Engineer: The starting design is a 64-residue minibinder against the delta prime subunit of bacterial polymerase III.

Target: MHAFLLLNTDPEEFAKKIEAKIIPFSLQKIEDARDLKKIIKFTFNEKTAIVINDIDKATEEASNAFLKNLEEPNKNIIYILTATNLNNVLPTIVSRCEVIKLESRIQNLESSYQTKEFLGQSLTKKFEMVGKIKERIDAIEFVNNLILTERENNNYKNMENYLYTLKNLKANGNISLQMTNLVVTMGSHG

Starting binder: MEELVRILESRGLEPELIEEYYGMIERLYDAAEESGELDFVYNMFRRHGDRIVELIRKMKADSQ

Predicted complex (target, then binder):
Amino acid sequence: MHAFLLLNTDPEEFAKKIEAKIIPFSLQKIEDARDLKKIIKFTFNEKTAIVINDIDKATEEASNAFLKNLEEPNKNIIYILTATNLNNVLPTIVSRCEVIKLESRIQNLESSYQTKEFLGQSLTKKFEMVGKIKERIDAIEFVNNLILTERENNNYKNMENYLYTLKNLKANGNISLQMTNLVVTMGSHG
Amino acid sequence: MEELVRILESRGLEPELIEEYYGMIERLYDAAEESGELDFVYNMFRRHGDRIVELIRKMKADSQ
Repeated sequence: MHAFLLLNTDPEEFAKKIEAKIIPFSLQKIEDARDLKKIIKFTFNEKTAIVINDIDKATEEASNAFLKNLEEPNKNIIYILTATNLNNVLPTIVSRCEVIKLESRIQNLESSYQTKEFLGQSLTKKFEMVGKIKERIDAIEFVNNLILTERENNNYKNMENYLYTLKNLKANGNISLQMTNLVVTMGSHG
Repeated sequence: MEELVRILESRGLEPELIEEYYGMIERLYDAAEESGELDFVYNMFRRHGDRIVELIRKMKADSQ
């Protein structure tokens, strides 16, 4: 994975964490995607992050043109994309990125607390809780937190089902169906 | 939709529970139809029908 999609997160702090040089790049129009190709033709001798802010506000044409750059391997190039609203990002871009929400460190603690509570609830309550998740990013975060919580507890019974749900959510699968299937399959050894 | 109900009936779910939870099953079917994912929900019921019956029975018990 050489592409990251940061939601409401500072890309400069993330780039420092992965020890990459930053090249900021504006992608609003299809012409910008052509300019990007000119930049990435150069050989980069060190880990370099191309930071594109607000990919959720780029035109569909610009996003589609950018997708070709994302699919092509390039030594030493990493893409760091930012967005406010995941639903406005092309699903094909989302599927090729690791989605990160770094500014939610305190939210991650609250989300971990919520997933511990969820795991202890009755089936009726579990269905009620997942039924309230309306946004794709919230569903992805919830499943990621389930994975983390259960790894911390050495509980791997549901891990395949969580990963399957995560994959389908990232591939733009129906949120309600995926979360319902998740609850249905919990505890099942199939 | 009728196939989902038949699967639950074949797995032994009581007719009164099918009637009581019909709306929930219908909403799931409608969501799958709208998103073009009917095969996914049919596979879920076929693979996990006994589990779904168990879950519906537990939801009824929890509501009493």

How does it sit?

Analyst: All structures and binding outcomes here are computed, not measured. The binder's second and third helices lie across a mostly helical site. Binder L28, A32, E37 and F40 surround target L177, while H48, R51, I52 and L55 gather around target V184. Farther along, binder M59 and D62 reach target T124.

Engineer: What is the expected effect of F40Y on binding?

Analyst: It is expected to diminish binding. Binder F40 rests against target Y164, L177, Q178 and N181, but the mutant has no reliable placement. The added hydroxyl may be hard to accommodate there.

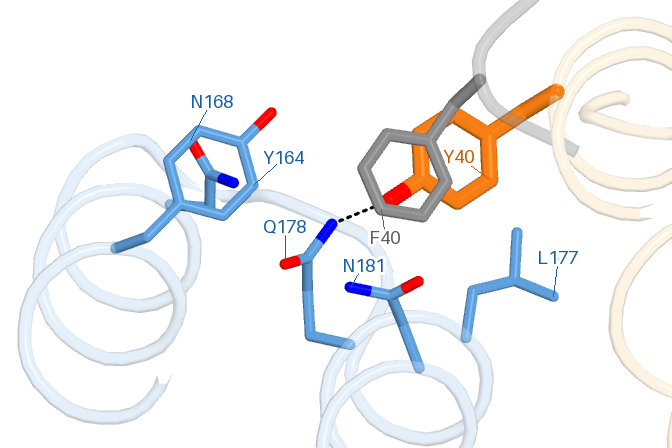
F40Y beside target Y164, L177, Q178 and N181, with the old side chain gray, the new one orange and target residues blue. Dashes in these pictures mark polar contacts in a single prediction; the description keeps to bonds found in a majority of the models.

Engineer: Does E37K compromise binding?

Analyst: Yes, predicted binding suffers. Binder E37 hydrogen-bonds to the backbone of target N174 and touches L177. The mutant's position is uncertain, but lysine cannot accept a hydrogen bond as glutamate does, which may explain the loss.

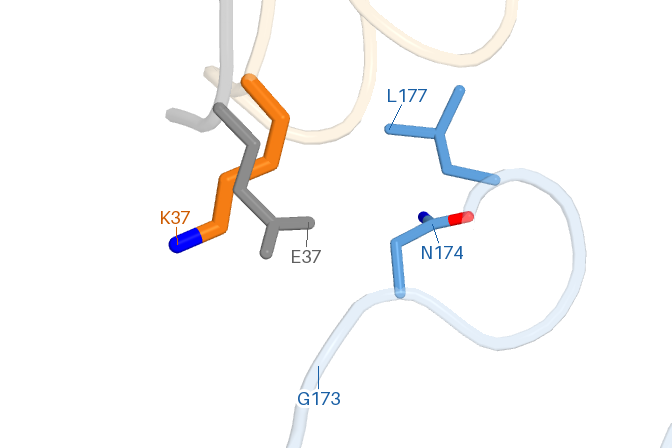
E37K near target G173, N174 and L177.

Engineer: Imagine the starting design with S35P/L55Y. How would affinity compare?

Analyst: Predicted affinity is lower. Binder S35 touches target N174, and L55 nestles against target L123, F127 and V184. No dependable arrangement emerges for the mutant. Proline could disturb the second helix, or tyrosine could crowd the nonpolar patch.

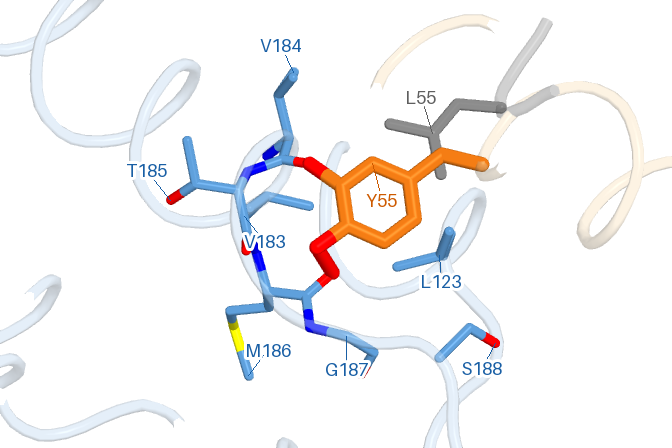
L55Y near target L123 and V184.

Engineer: What should A32W do to binding?

Analyst: It should weaken it, by prediction. Binder A32 sits against target L177, and the tryptophan version docks without confidence. A large ring probably lacks room where a methyl group fits.

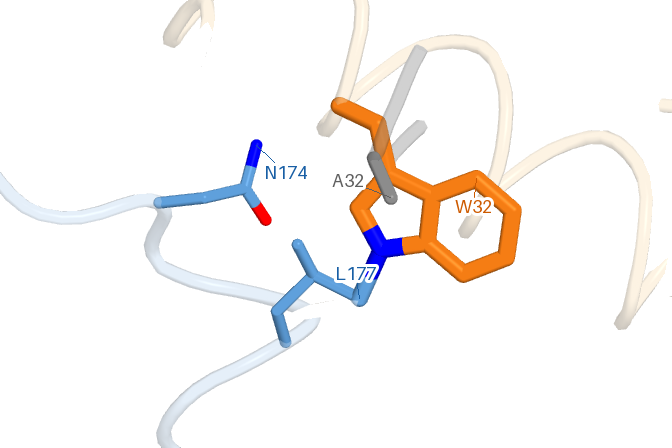
A32W beside target N174 and L177.

Engineer: Does D62E hurt binding?

Analyst: No, it greatly strengthens predicted binding and joins the best design so far. Binder D62 hydrogen-bonds to target T124. Glutamate keeps that bond, touches S122 and adds bonds to the backbone of L123 and T124, plausibly thanks to its extra carbon of reach. Elsewhere, binder S35 gains a hydrogen bond to target N174, and binder M24 meets target F127.

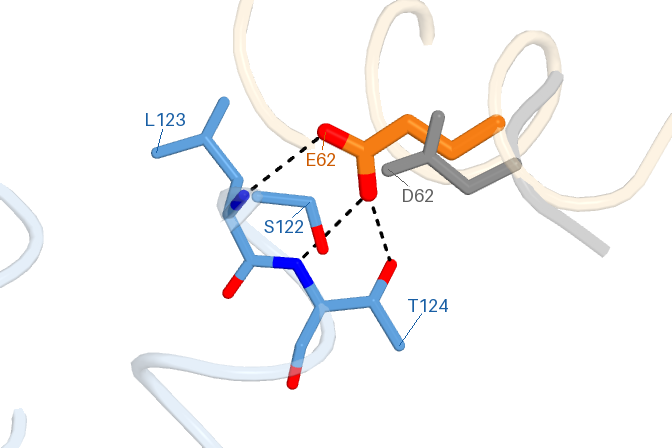
D62E beside target S122, L123 and T124.

Engineer: How would affinity compare with R51G/M59A added?

Analyst: It is predicted to be far lower. Binder R51 bonds to the backbone of target V184 and M186, while M59 covers target L123, T124 and F127. The mutant finds no convincing fit. Both swaps strip away long side chains, and glycine may also loosen the helix, so either could be responsible.

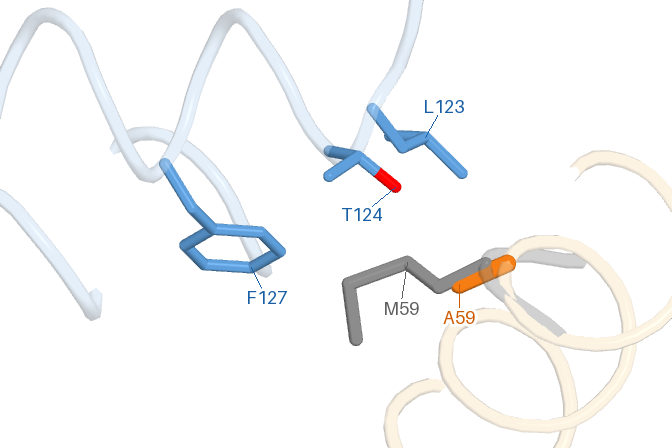
M59A, overlaid on the earlier design's pose, near target L123, T124 and F127.

Engineer: What effect is expected from S35Q?

Analyst: Much weaker binding is expected. Binder S35 hydrogen-bonds to target N174, whereas the mutant cannot be placed reliably. Glutamine can form such bonds too, but may be too long for this spot.

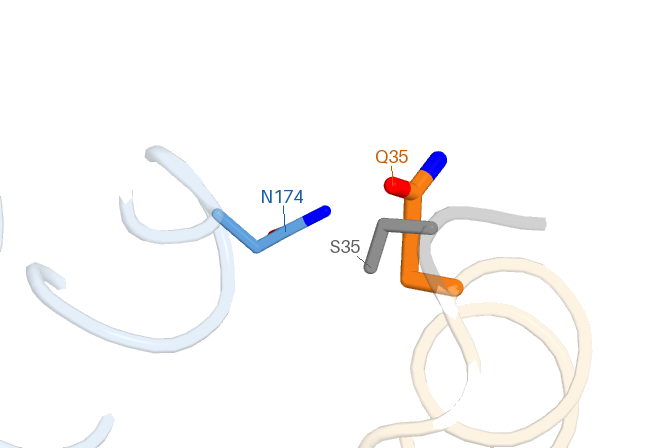
S35Q beside target N174.

Engineer: Is binding compromised by L28I?

Analyst: Yes, severely, in the prediction. Binder L28 presses against target L177 and T180, but isoleucine only grazes them, and binder S35 loses its bond to target N174. Branching nearer the backbone seems to cost the reach that leucine provides.

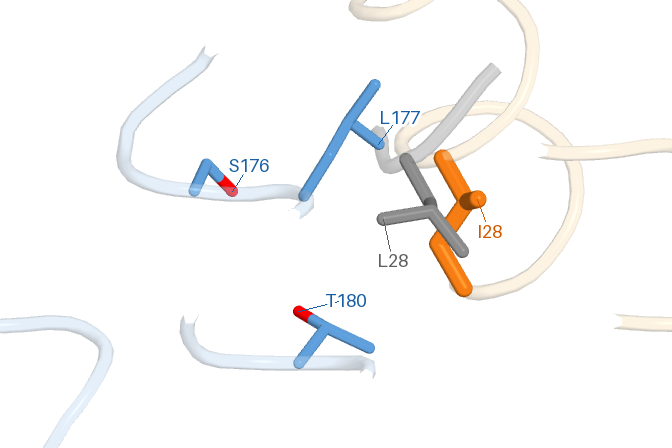
L28I near target S176, L177 and T180.

Engineer: Suppose the only swap is S35D. Where does affinity land?

Analyst: Far below the best design so far, as modelled. Serine's bond to target N174 gives way to an uncertain binding arrangement. Aspartate is short but charged, and may be costly to tuck against this loop.

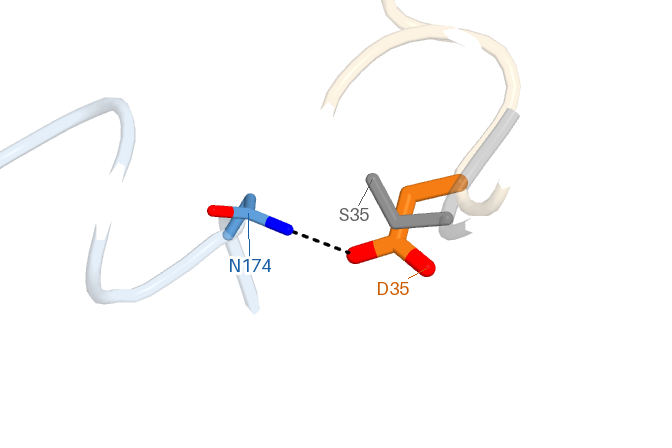
S35D beside target N174.

Engineer: What is the expected effect of S35A/K58R?

Analyst: It is expected to diminish binding sharply. Binder A35 still touches target N174 but has no hydroxyl to bond with it. Binder R58 keeps lysine's contact with target L123 and adds a bond to the S188 backbone. That gain does not rescue the pair, and neither swap can be blamed alone.

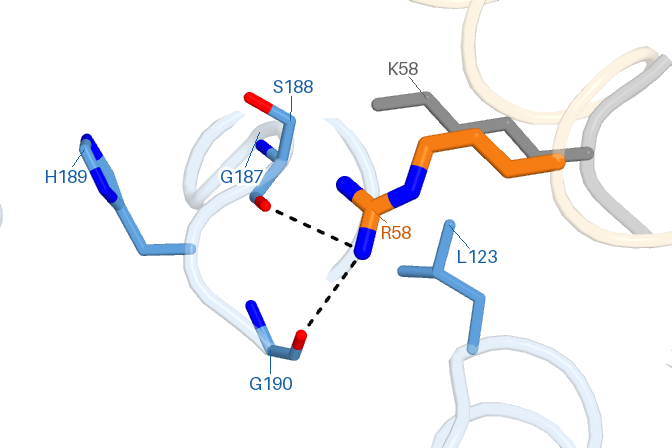
K58R near target L123 and S188.

Engineer: Does R51N/M59F compromise binding?

Analyst: Yes, the computed loss is large. Binder N51 keeps arginine's bond to the target V184 backbone but loses the one to M186. Binder F59 touches target T124, F127 and E128, giving up methionine's contact with L123. Binder S35 also leaves target N174. Long, flexible side chains may suit both positions better, though the effects are inseparable.

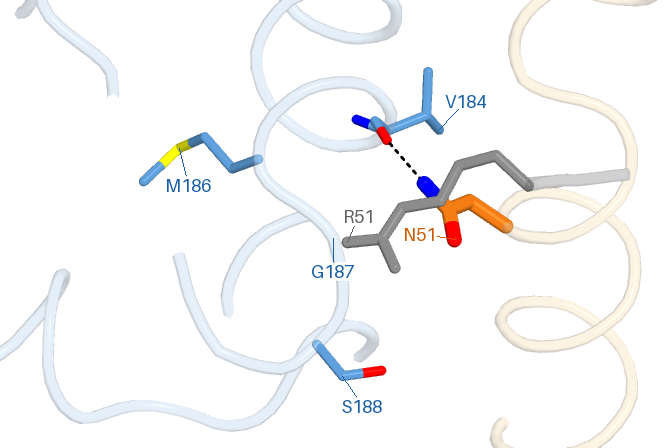
R51N near target V184 and M186.

Engineer: Picture the best design so far with K58E. How does affinity compare?

Analyst: Predicted affinity is higher, so the swap stays alongside D62E. Lysine leans on target L123, whereas glutamate hydrogen-bonds to T124, the threonine that binder E62 also contacts. That bond plausibly helps. Binder V41 now reaches target L177, while binder S35 leaves target N174, so that serine's bond is apparently not essential.

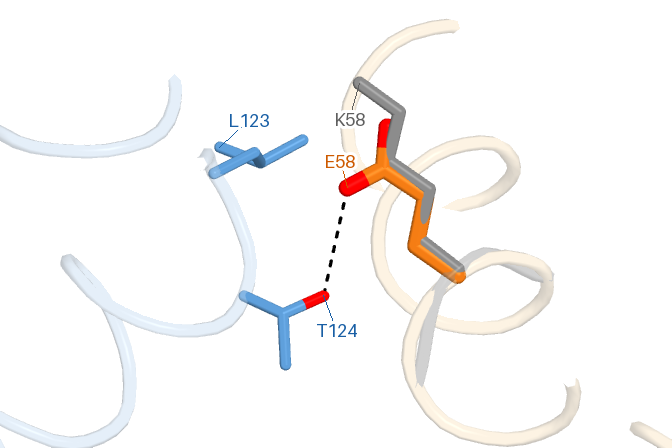
K58E near target L123 and T124, with the old binder overlaid on the new pose.

Engineer: What should R51I/L55T do?

Analyst: It is expected to weaken binding greatly. Binder R51 now touches target L123 and S188 and bonds to the M186 backbone, while L55 lies against target L123, T124 and F127. The mutant has no trustworthy placement. Isoleucine cannot make that side-chain bond, and threonine offers less nonpolar surface, so either might matter.

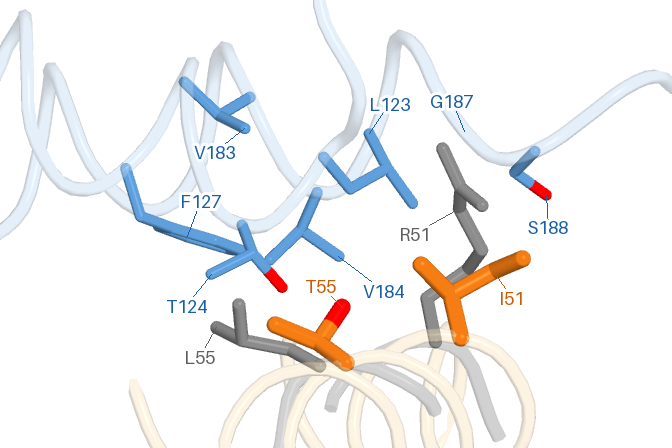
R51I/L55T near target L123, T124, F127 and V184.

Engineer: Does A31L harm binding?

Analyst: Yes, predicted binding falls steeply. Binder A31 just brushes target N174 and L177, and leucine merely adds a faint touch on S176. Binder M24 loses target F127, and binder M44 loses target T180. The bulk may shift the binder, but the local contacts do not explain so large a drop.

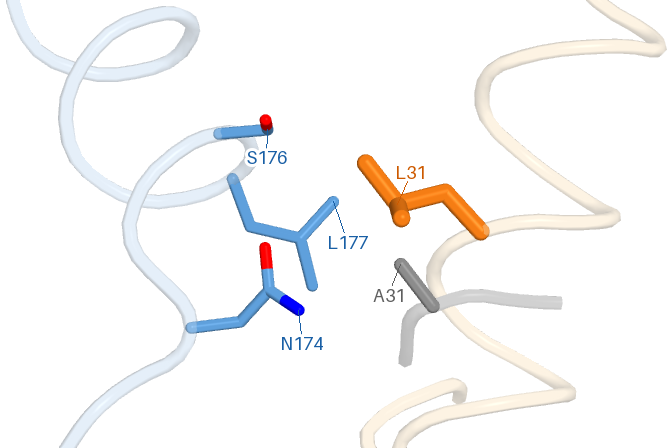
A31L near target N174, S176 and L177.

Engineer: How would affinity compare with M24F/F40V?

Analyst: It is predicted to be higher, and both swaps are kept. Binder F24 meets target F127 as methionine does, now with an aromatic ring. Binder V40 retains target L177 and N181 but gives up Y164 and Q178, and binder E37 gains a hydrogen bond to Q178. Valine may leave room for that bond, although neither swap can take sole credit.

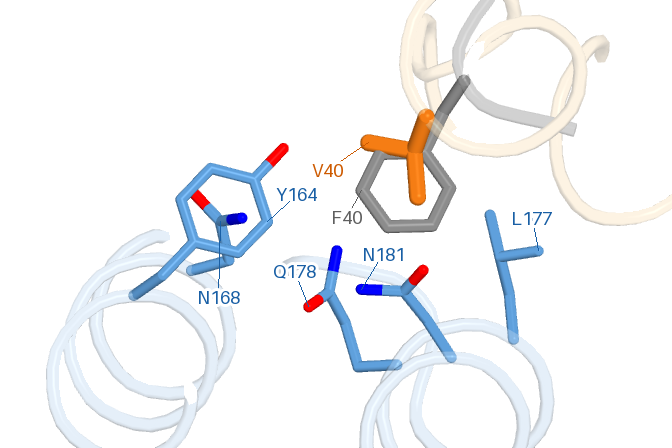
F40V near target Y164, L177, Q178 and N181.

Engineer: What is the expected effect of E37D?

Analyst: It is expected to diminish binding greatly. Binder E37 touches target G173 and L177 and bonds to Q178 and the N174 backbone. Aspartate makes only glancing contact and forms neither bond. With E37K, this suggests the position needs both an acceptor and glutamate's length.

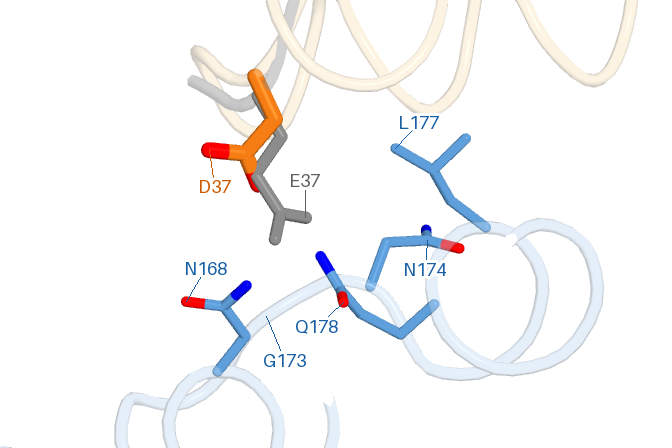
E37D near target G173, N174, L177 and Q178.

Engineer: Which design is best overall?

Analyst: The one carrying M24F/F40V/K58E/D62E. It has a confidently modelled interface and is predicted to bind far better than the start.

Final binder: MEELVRILESRGLEPELIEEYYGFIERLYDAAEESGELDVVYNMFRRHGDRIVELIREMKAESQ

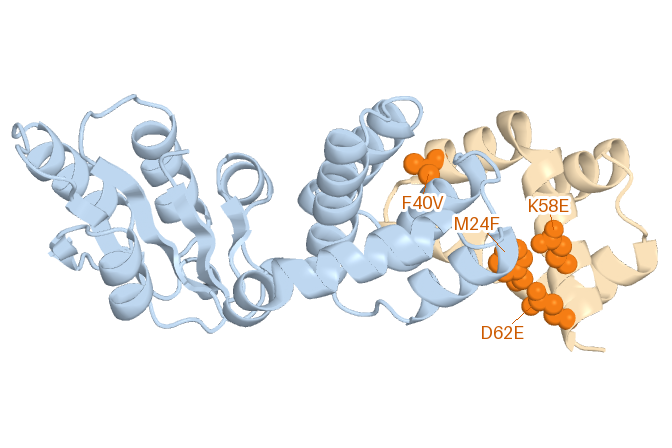
The final complex, with the target pale blue, the binder pale orange and side chains that differ from the start as orange spheres.

Engineer: So what does this target want from a binder?

Analyst: The predictions favor nonpolar cover with glutamates at both ends. Binder L28, V40 and V41 cover target L177; M44, H48 and I52 cover target V184; and F24, L55 and M59 cover target F127. At one end, binder E37 reaches target Q178 and the N174 backbone. At the other, binder E58 bonds to target T124 and E62 rests against it, although E62 ends up near the like charge of target E128. Arginine at binder 51 supplies a backbone bond to target M186, though it is only ever replaced in paired swaps.

The predictions also favor keeping alanine at binder 31 and 32 and serine at 35. They disfavor tyrosine at 40, isoleucine at 28, lysine at 37 and aspartate at 37 or 62. Reach appears to matter here even when a side chain's chemistry stays the same.